# Mutational analysis of an antibody Fv designed against a DUF4351 protein

The target was a DUF4351 domain-containing protein from Pseudomonadota: MIGGSHGAGIDRLPTGRSKGELIVLTRLLTRRFGPLDAAVSERLQKATSAELEQWADNILDARRLEEVFGVG

The starting antibody Fv was: VH: QVQLQQSGSELVRPGASVKLSCKASGYTSTYARTHWVKQRPGQGLEWIGTIRTSNGKTYYDEKFKNKATLTVDTSSSTAFMQLSSLTSEDSAVYFCTRFELDEYTLVALLYWGQGTLVTVSA VL: QAVVTQESALTTSPGETVTLTCRSSTGADISRYIINWVQEKPDHFFTGLIGDTSNRLPGVPARFSGSLIGHKAALTITGAQTEDESVYFCALSLSSQLVFGGGTKLTVL

Computed backbone of the complex, before any changes:
Amino acid sequence: MIGGSHGAGIDRLPTGRSKGELIVLTRLLTRRFGPLDAAVSERLQKATSAELEQWADNILDARRLEEVFGVG
Amino acid sequence: QVQLQQSGSELVRPGASVKLSCKASGYTSTYARTHWVKQRPGQGLEWIGTIRTSNGKTYYDEKFKNKATLTVDTSSSTAFMQLSSLTSEDSAVYFCTRFELDEYTLVALLYWGQGTLVTVSA
Amino acid sequence: QAVVTQESALTTSPGETVTLTCRSSTGADISRYIINWVQEKPDHFFTGLIGDTSNRLPGVPARFSGSLIGHKAALTITGAQTEDESVYFCALSLSSQLVFGGGTKLTVL
Repeated sequence: MIGGSHGAGIDRLPTGRSKGELIVLTRLLTRRFGPLDAAVSERLQKATSAELEQWADNILDARRLEEVFGVG
Repeated sequence: QVQLQQSGSELVRPGASVKLSCKASGYTSTYARTHWVKQRPGQGLEWIGTIRTSNGKTYYDEKFKNKATLTVDTSSSTAFMQLSSLTSEDSAVYFCTRFELDEYTLVALLYWGQGTLVTVSA
Repeated sequence: QAVVTQESALTTSPGETVTLTCRSSTGADISRYIINWVQEKPDHFFTGLIGDTSNRLPGVPARFSGSLIGHKAALTITGAQTEDESVYFCALSLSSQLVFGGGTKLTVL
């Protein structure tokens, strides 16, 4: 499949704890707000561990999708 | 798994204040919320308020906004609720609950403390 | 504020399957909430059963399951036992608030 150098997109996923956080966050987002569009999915895949932790902390309070990614 | 240990029963006089504690132990998550819940005999459950353990942000039901004050001490994994200006209507069992994202099951689960009986008696 | 509605009482027999339901009085799609089920045993002993609609908490017997049925959350006890006689609450979480239903008293005869 990949004839290129590009394992890097998947390598932006933090390993271990952060991968678990991404899975949980993605499931909660999908549940609350429906299927995620490509832009949101890409943003999640590019997230740092710090961003994932902040967004996972935010989702329990969020009423709209943008509130997860922003300061509430 | 998470275990919640609440402080012991309180017998207090009207007009006084009481501070209840709720210590979390075992496996804990960074995504915790502590809710406080009131139950009087023969009545259902009333949500009092919530504290976000990461930053101490609080949310209160309007009924309890001037009655309860929620705090957290992250170094001891202990949440607190102070109830002020006590009246007989405050006699109840008070529960802490802890809402966590479980890193292994990947779900949000609600754990319950054993409850603290508060009796307000003249 | 949303009112969360549950059956006030249900009766079943040992070995039977019984389903308890939970809905918002506004008719809003309940699937938007993080939905929990809690059992109250005698002397105000509360134990969580189901988190996030369908996930059993550690130590909860497999006969308890959670699901969505239409616009309602459902707690199903498959093969009820006499010890299941309790009051069951649903709790809906949204925006750091927690809203409880009035509870269903389950009698097992």

Residues are numbered sequentially along each chain; those marked heavy or light belong to the antibody, and all others to the target. Both the structures and the effects on binding were computed, not measured, and may be mistaken.

The largely helical site combined a hydrophobic patch (Val24, Leu28, Ala56, Leu60) with acidic residues (Glu21, Glu53, Asp57, Asp61) and basic ones (Arg27, Arg31, Arg32). Initially, heavy Arg33 and heavy Arg52 paired with Asp57 and Asp61, heavy CDR3 covered much of the hydrophobic patch, and light Asp52 paired with Arg31.

## Heavy E103Y / light S95G

Heavy E103Y with light S95G was predicted to strengthen binding, and the variant became the working design. Heavy Glu103 had formed a salt bridge with Arg17 but lay near Glu21. In a shifted pose, the tyrosine packed against Arg17, Gly20 and Glu21, plausibly relieving charge repulsion. Light Gly95 gave up the serine's packing against Arg63.

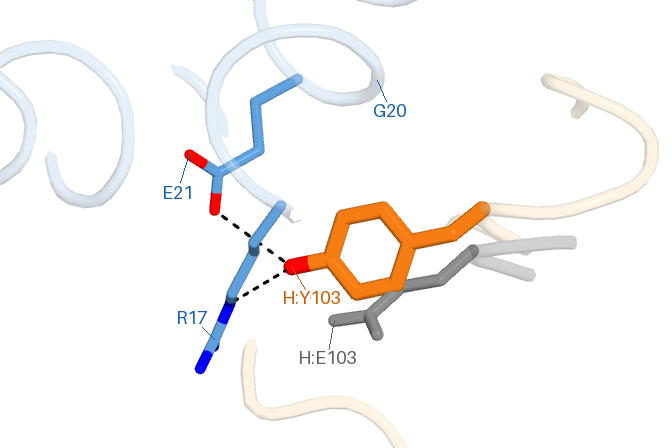
Heavy E103Y beside Arg17, Gly20 and Glu21, with the old side chain gray, the new one orange and target residues blue. Here and below, any dashes link polar atoms that lie close in one sampled model; the text follows the consensus of the predictions, so the two can differ.

## Heavy Y31K/L106G

Predicted affinity was essentially unchanged by heavy Y31K/L106G, which was not retained. Heavy Lys31 still lay against Glu53 and Asp57 but lacked the tyrosine's hydrogen bonds to Arg17 and Glu21, while heavy Gly106 lost the leucine's packing with Ile23 and Val24. Neither original side chain seemed indispensable, although a lysine near acidic residues may have compensated.

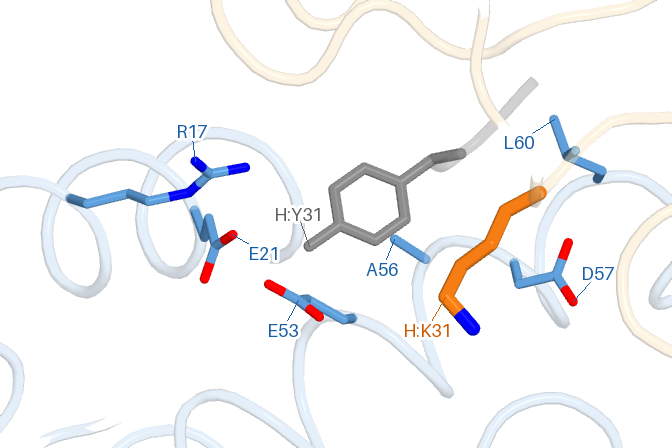
Heavy Y31K among Arg17, Glu21, Glu53 and Asp57.

## Heavy Y103Q/L106I

Heavy Y103Q/L106I was computed to be unfavorable. Heavy Gln103 kept no stable contact, while heavy Ile106 lay against Arg27 instead of Ile23 and Val24. The pose moved, and heavy Tyr59 lost its hydrogen bond to Asp61. A flexible amide may have been a poor substitute for the aromatic ring.

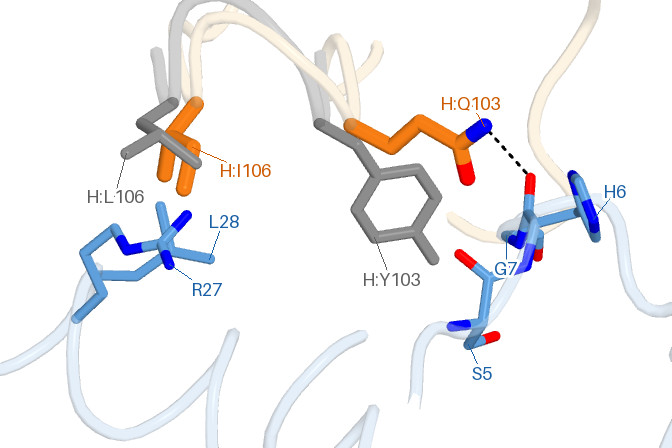
Heavy Y103Q/L106I, with target residues including Arg27 and Leu28.

## Heavy R52E / light G95N

Predicted affinity fell with heavy R52E and light G95N, and the complex could not be modelled reliably. Heavy Arg52 had formed salt bridges with Asp57 and Asp61 and a hydrogen bond with Asn58, so a carboxylate there was probably repelled. Light Asn95 also added bulk where glycine had skimmed the target.

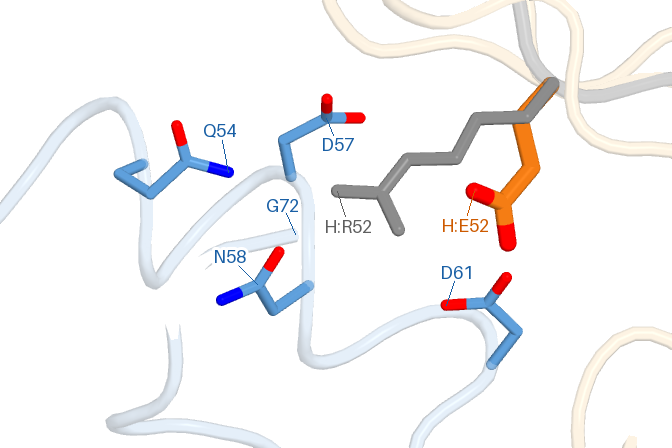
Heavy R52E superimposed beside Asp57, Asn58 and Asp61.

## Heavy T30S/Y103A

Heavy T30S/Y103A was expected to reduce affinity. Heavy residue 30 was peripheral in either form, whereas heavy Ala103 only grazed Gly20, Glu21 and Val24. Loss of the ring's packing was therefore the likelier cause.

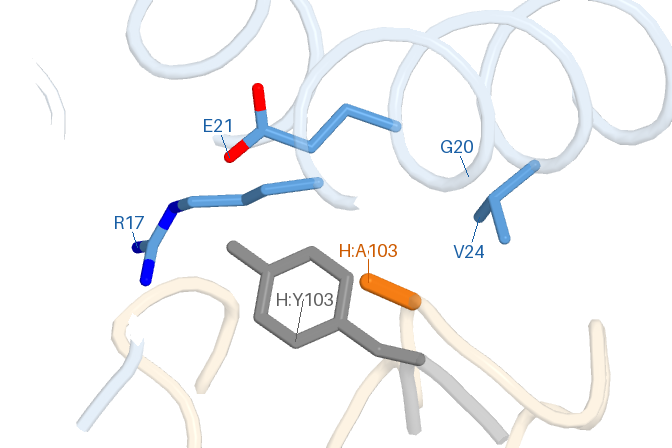
Heavy Y103A near Arg17, Gly20, Glu21 and Val24.

## Heavy Y103E/T105S

The next step, heavy Y103E/T105S, was predicted to weaken binding and yielded no dependable pose. Heavy Thr105 had scarcely reached Arg27, so the result more probably reflected replacing the ring with a negative charge near Glu21.

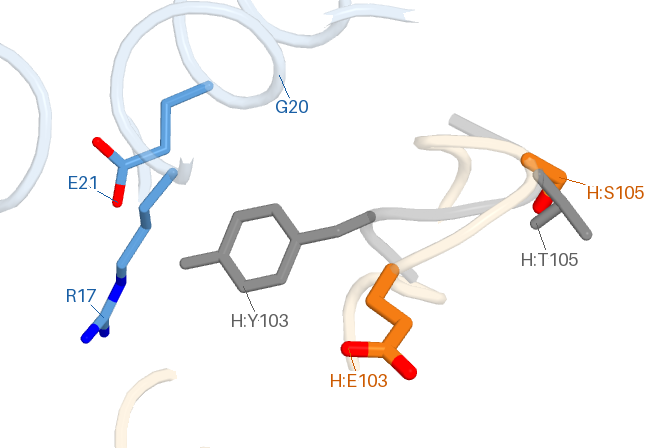
Heavy Y103E/T105S superimposed beside Arg17, Gly20 and Glu21.

## Heavy Y103F / light R32F

Heavy Y103F with light R32F was computed to be about neutral, leaving the working design unchanged. Heavy Phe103 packed against Gly20, Glu21, Val24 and Ala56, suggesting that the ring mattered more than its hydroxyl. Light Arg32 had hydrogen-bonded to the backbone of target Arg32; the phenylalanine packed against that residue and bonded through its own backbone.

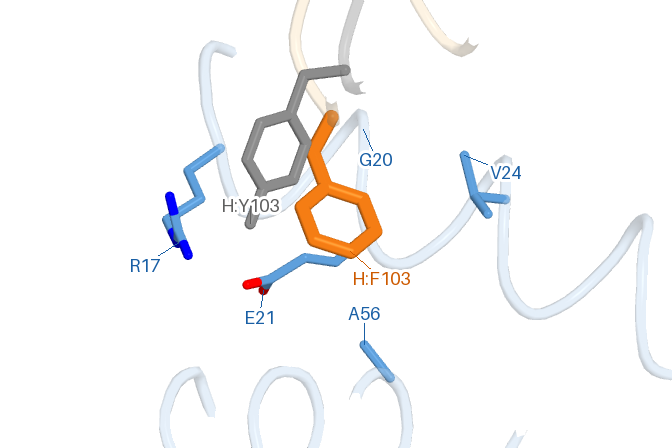
Heavy Y103F with Gly20, Glu21, Val24 and Ala56.

## Heavy S54T / light L94G

Predicted affinity rose with heavy S54T and light L94G, and both entered the working design. Heavy Thr54 preserved the serine's hydrogen bond to Asp57. Light Leu94, in CDR3, had made no persistent contact, but the glycine backbone bonded to target Arg32, against which light Tyr33 now packed. Removing the side chain may have let the light loops settle closer, although heavy Tyr31 lost its bond to Glu21 and neither mutation was tested alone.

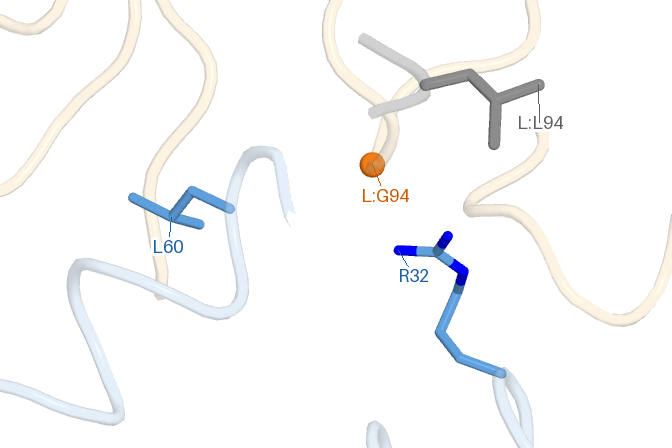
Light L94G beside target Arg32 and Leu60.

## Heavy F99I / light G94T

Heavy F99I with light G94T was computed to be strongly unfavorable. Heavy Ile99 hardly reached Leu60, on which the phenylalanine had rested, and light Thr94 lost the backbone bond to target Arg32. The pose shifted, and either loss could have been responsible.

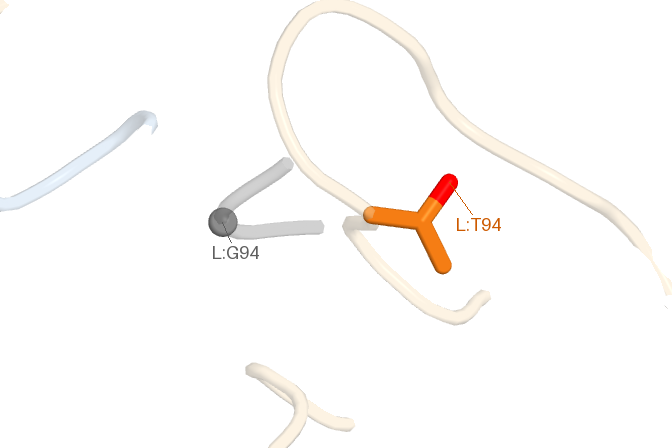
Light G94T, with no target residue near enough to be drawn.

## Light G94F/G95K

Predicted affinity fell sharply with light G94F/G95K. No reliable pose emerged, leaving the new contacts unknown. The glycines had lain close to target Arg32, where large side chains, one of them positively charged, may have been hard to accommodate.

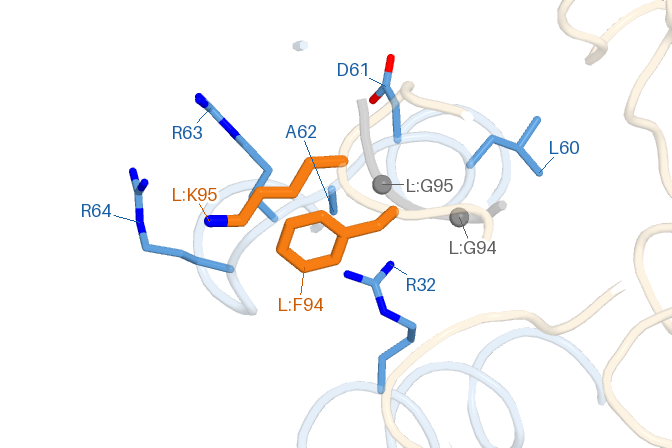
Light G94F/G95K superimposed near target Arg32 and Leu60 through Arg64.

## Heavy L101M / light S96K

Heavy L101M with light S96K was expected to reduce affinity greatly. Heavy Leu101 had packed against Val24, Ala56 and Leu60; in the altered pose, methionine met Leu28 instead. Light Lys96, like the serine, made only glancing contacts and formed no salt bridge with the nearby aspartates. Branched leucine may have fitted the hydrophobic patch better.

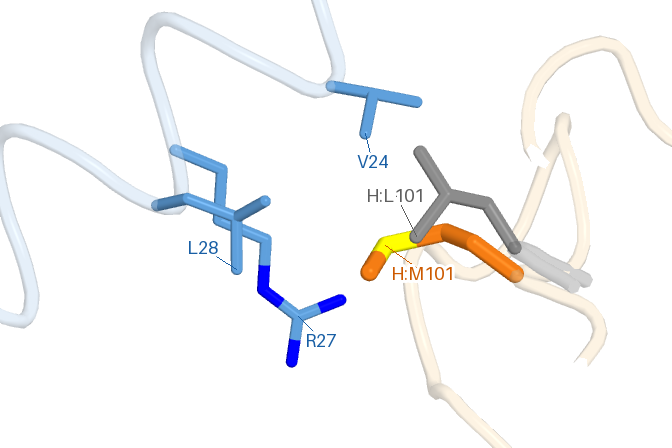
Heavy L101M near Val24, Arg27 and Leu28.

## Heavy R33G / light D52K

Heavy R33G with light D52K was predicted to weaken binding severely, and the antibody could not be placed with confidence. Heavy Arg33 had paired with Asp57 and Asp61, and light Asp52 with Arg27 and Arg31. The mutations removed both salt-bridging groups and presumably set a lysine against the target's arginines.

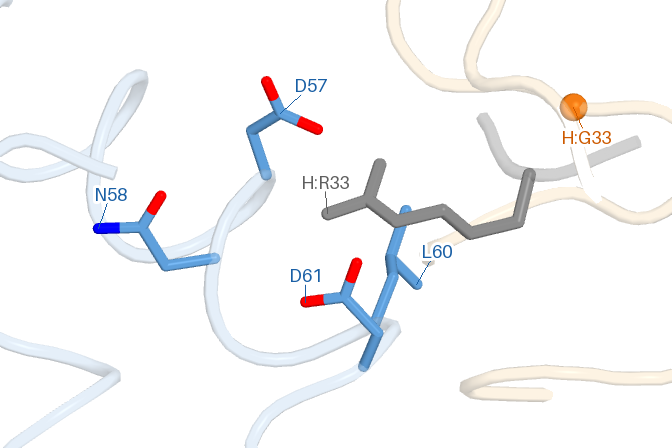
Heavy R33G superimposed beside Asp57, Leu60 and Asp61.

## Heavy R52K / light I34F

Heavy R52K with light I34F was computed to be highly unfavorable. Light Phe34 packed against Leu28 and Arg31, which isoleucine had only brushed, but the pose changed and heavy Lys52 lost the arginine's bonds to Asn58 and Asp61. Positive charge alone may not have replaced the guanidinium group, which can bond to several partners at once.

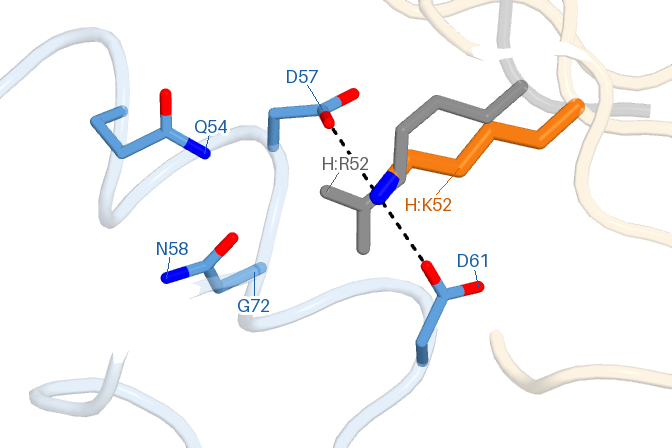
Heavy R52K near Asp57, Asn58 and Asp61.

## Light R32W/G94E

Light R32W/G94E brought a steep fall in predicted affinity. Both positions lost their backbone hydrogen bonds to target Arg32, and light Tyr33 no longer packed there. Light Glu94 found no steady partner despite the nearby arginine, consistent with this position favoring minimal bulk over complementary charge.

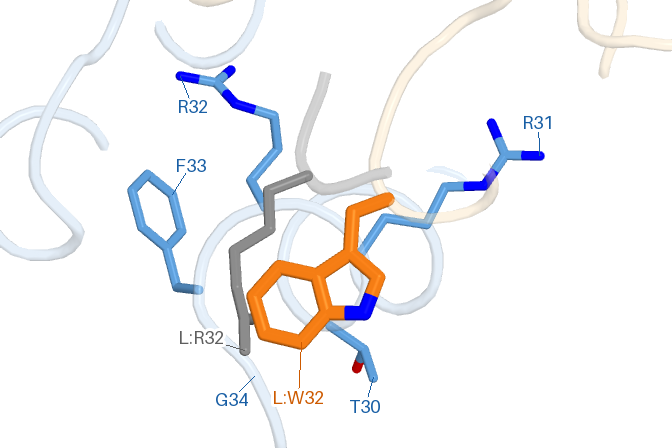
Light R32W beside target residues Thr30 through Gly34.

## Heavy L106E / light I34Y

Heavy L106E with light I34Y was expected to enhance affinity, and the pair was adopted. Heavy Glu106 kept the packing against Val24 while adding a salt bridge to Arg27 and a backbone hydrogen bond to Arg31. Light Tyr34, replacing a marginal contact, hydrogen-bonded to target Arg32 and packed against it and Leu60. Both seemed suited to the boundary between hydrophobic and basic surfaces, although the pose shifted and hydrogen bonds from heavy Tyr31 and heavy Tyr59 were lost.

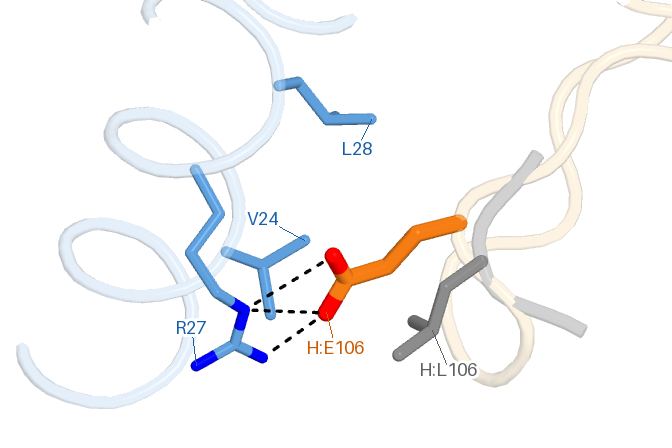
Heavy L106E with Val24, Arg27 and Leu28.

## Heavy S54T/E103Y/L106E and light I34Y/L94G/S95G

The best design was predicted to bind far more strongly than the starting Fv, with moderate confidence in its modelled interface: VH: QVQLQQSGSELVRPGASVKLSCKASGYTSTYARTHWVKQRPGQGLEWIGTIRTTNGKTYYDEKFKNKATLTVDTSSSTAFMQLSSLTSEDSAVYFCTRFELDYYTEVALLYWGQGTLVTVSA VL: QAVVTQESALTTSPGETVTLTCRSSTGADISRYYINWVQEKPDHFFTGLIGDTSNRLPGVPARFSGSLIGHKAALTITGAQTEDESVYFCALSGGSQLVFGGGTKLTVL

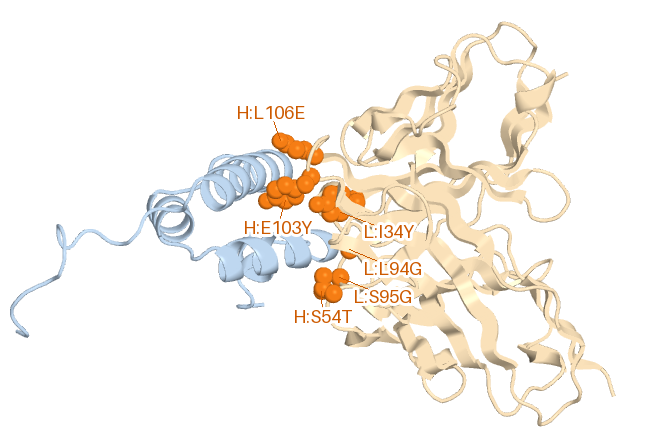
The final complex, with the target pale blue, the antibody pale orange and mutated side chains as orange spheres.

Because mutations came in pairs, preferences at single positions remain inferences. The predictions favored arginines at heavy 33 and 52 facing Asp57 and Asp61, supported by a small hydroxyl residue at heavy 54, and acidic residues at heavy 106 and light 52 facing Arg27 and Arg31. Over the hydrophobic patch they favored heavy Phe99 and heavy Leu101, with an aromatic ring at heavy 103 beside Glu21. Near target Arg32 they favored light Tyr34 and glycines at light 94 and 95. They argued against removing or reversing the charges at heavy 33, heavy 52 and light 52, substituting even lysine for heavy Arg52, reshaping the hydrophobic pair, losing the ring at heavy 103, or enlarging the light-chain glycines.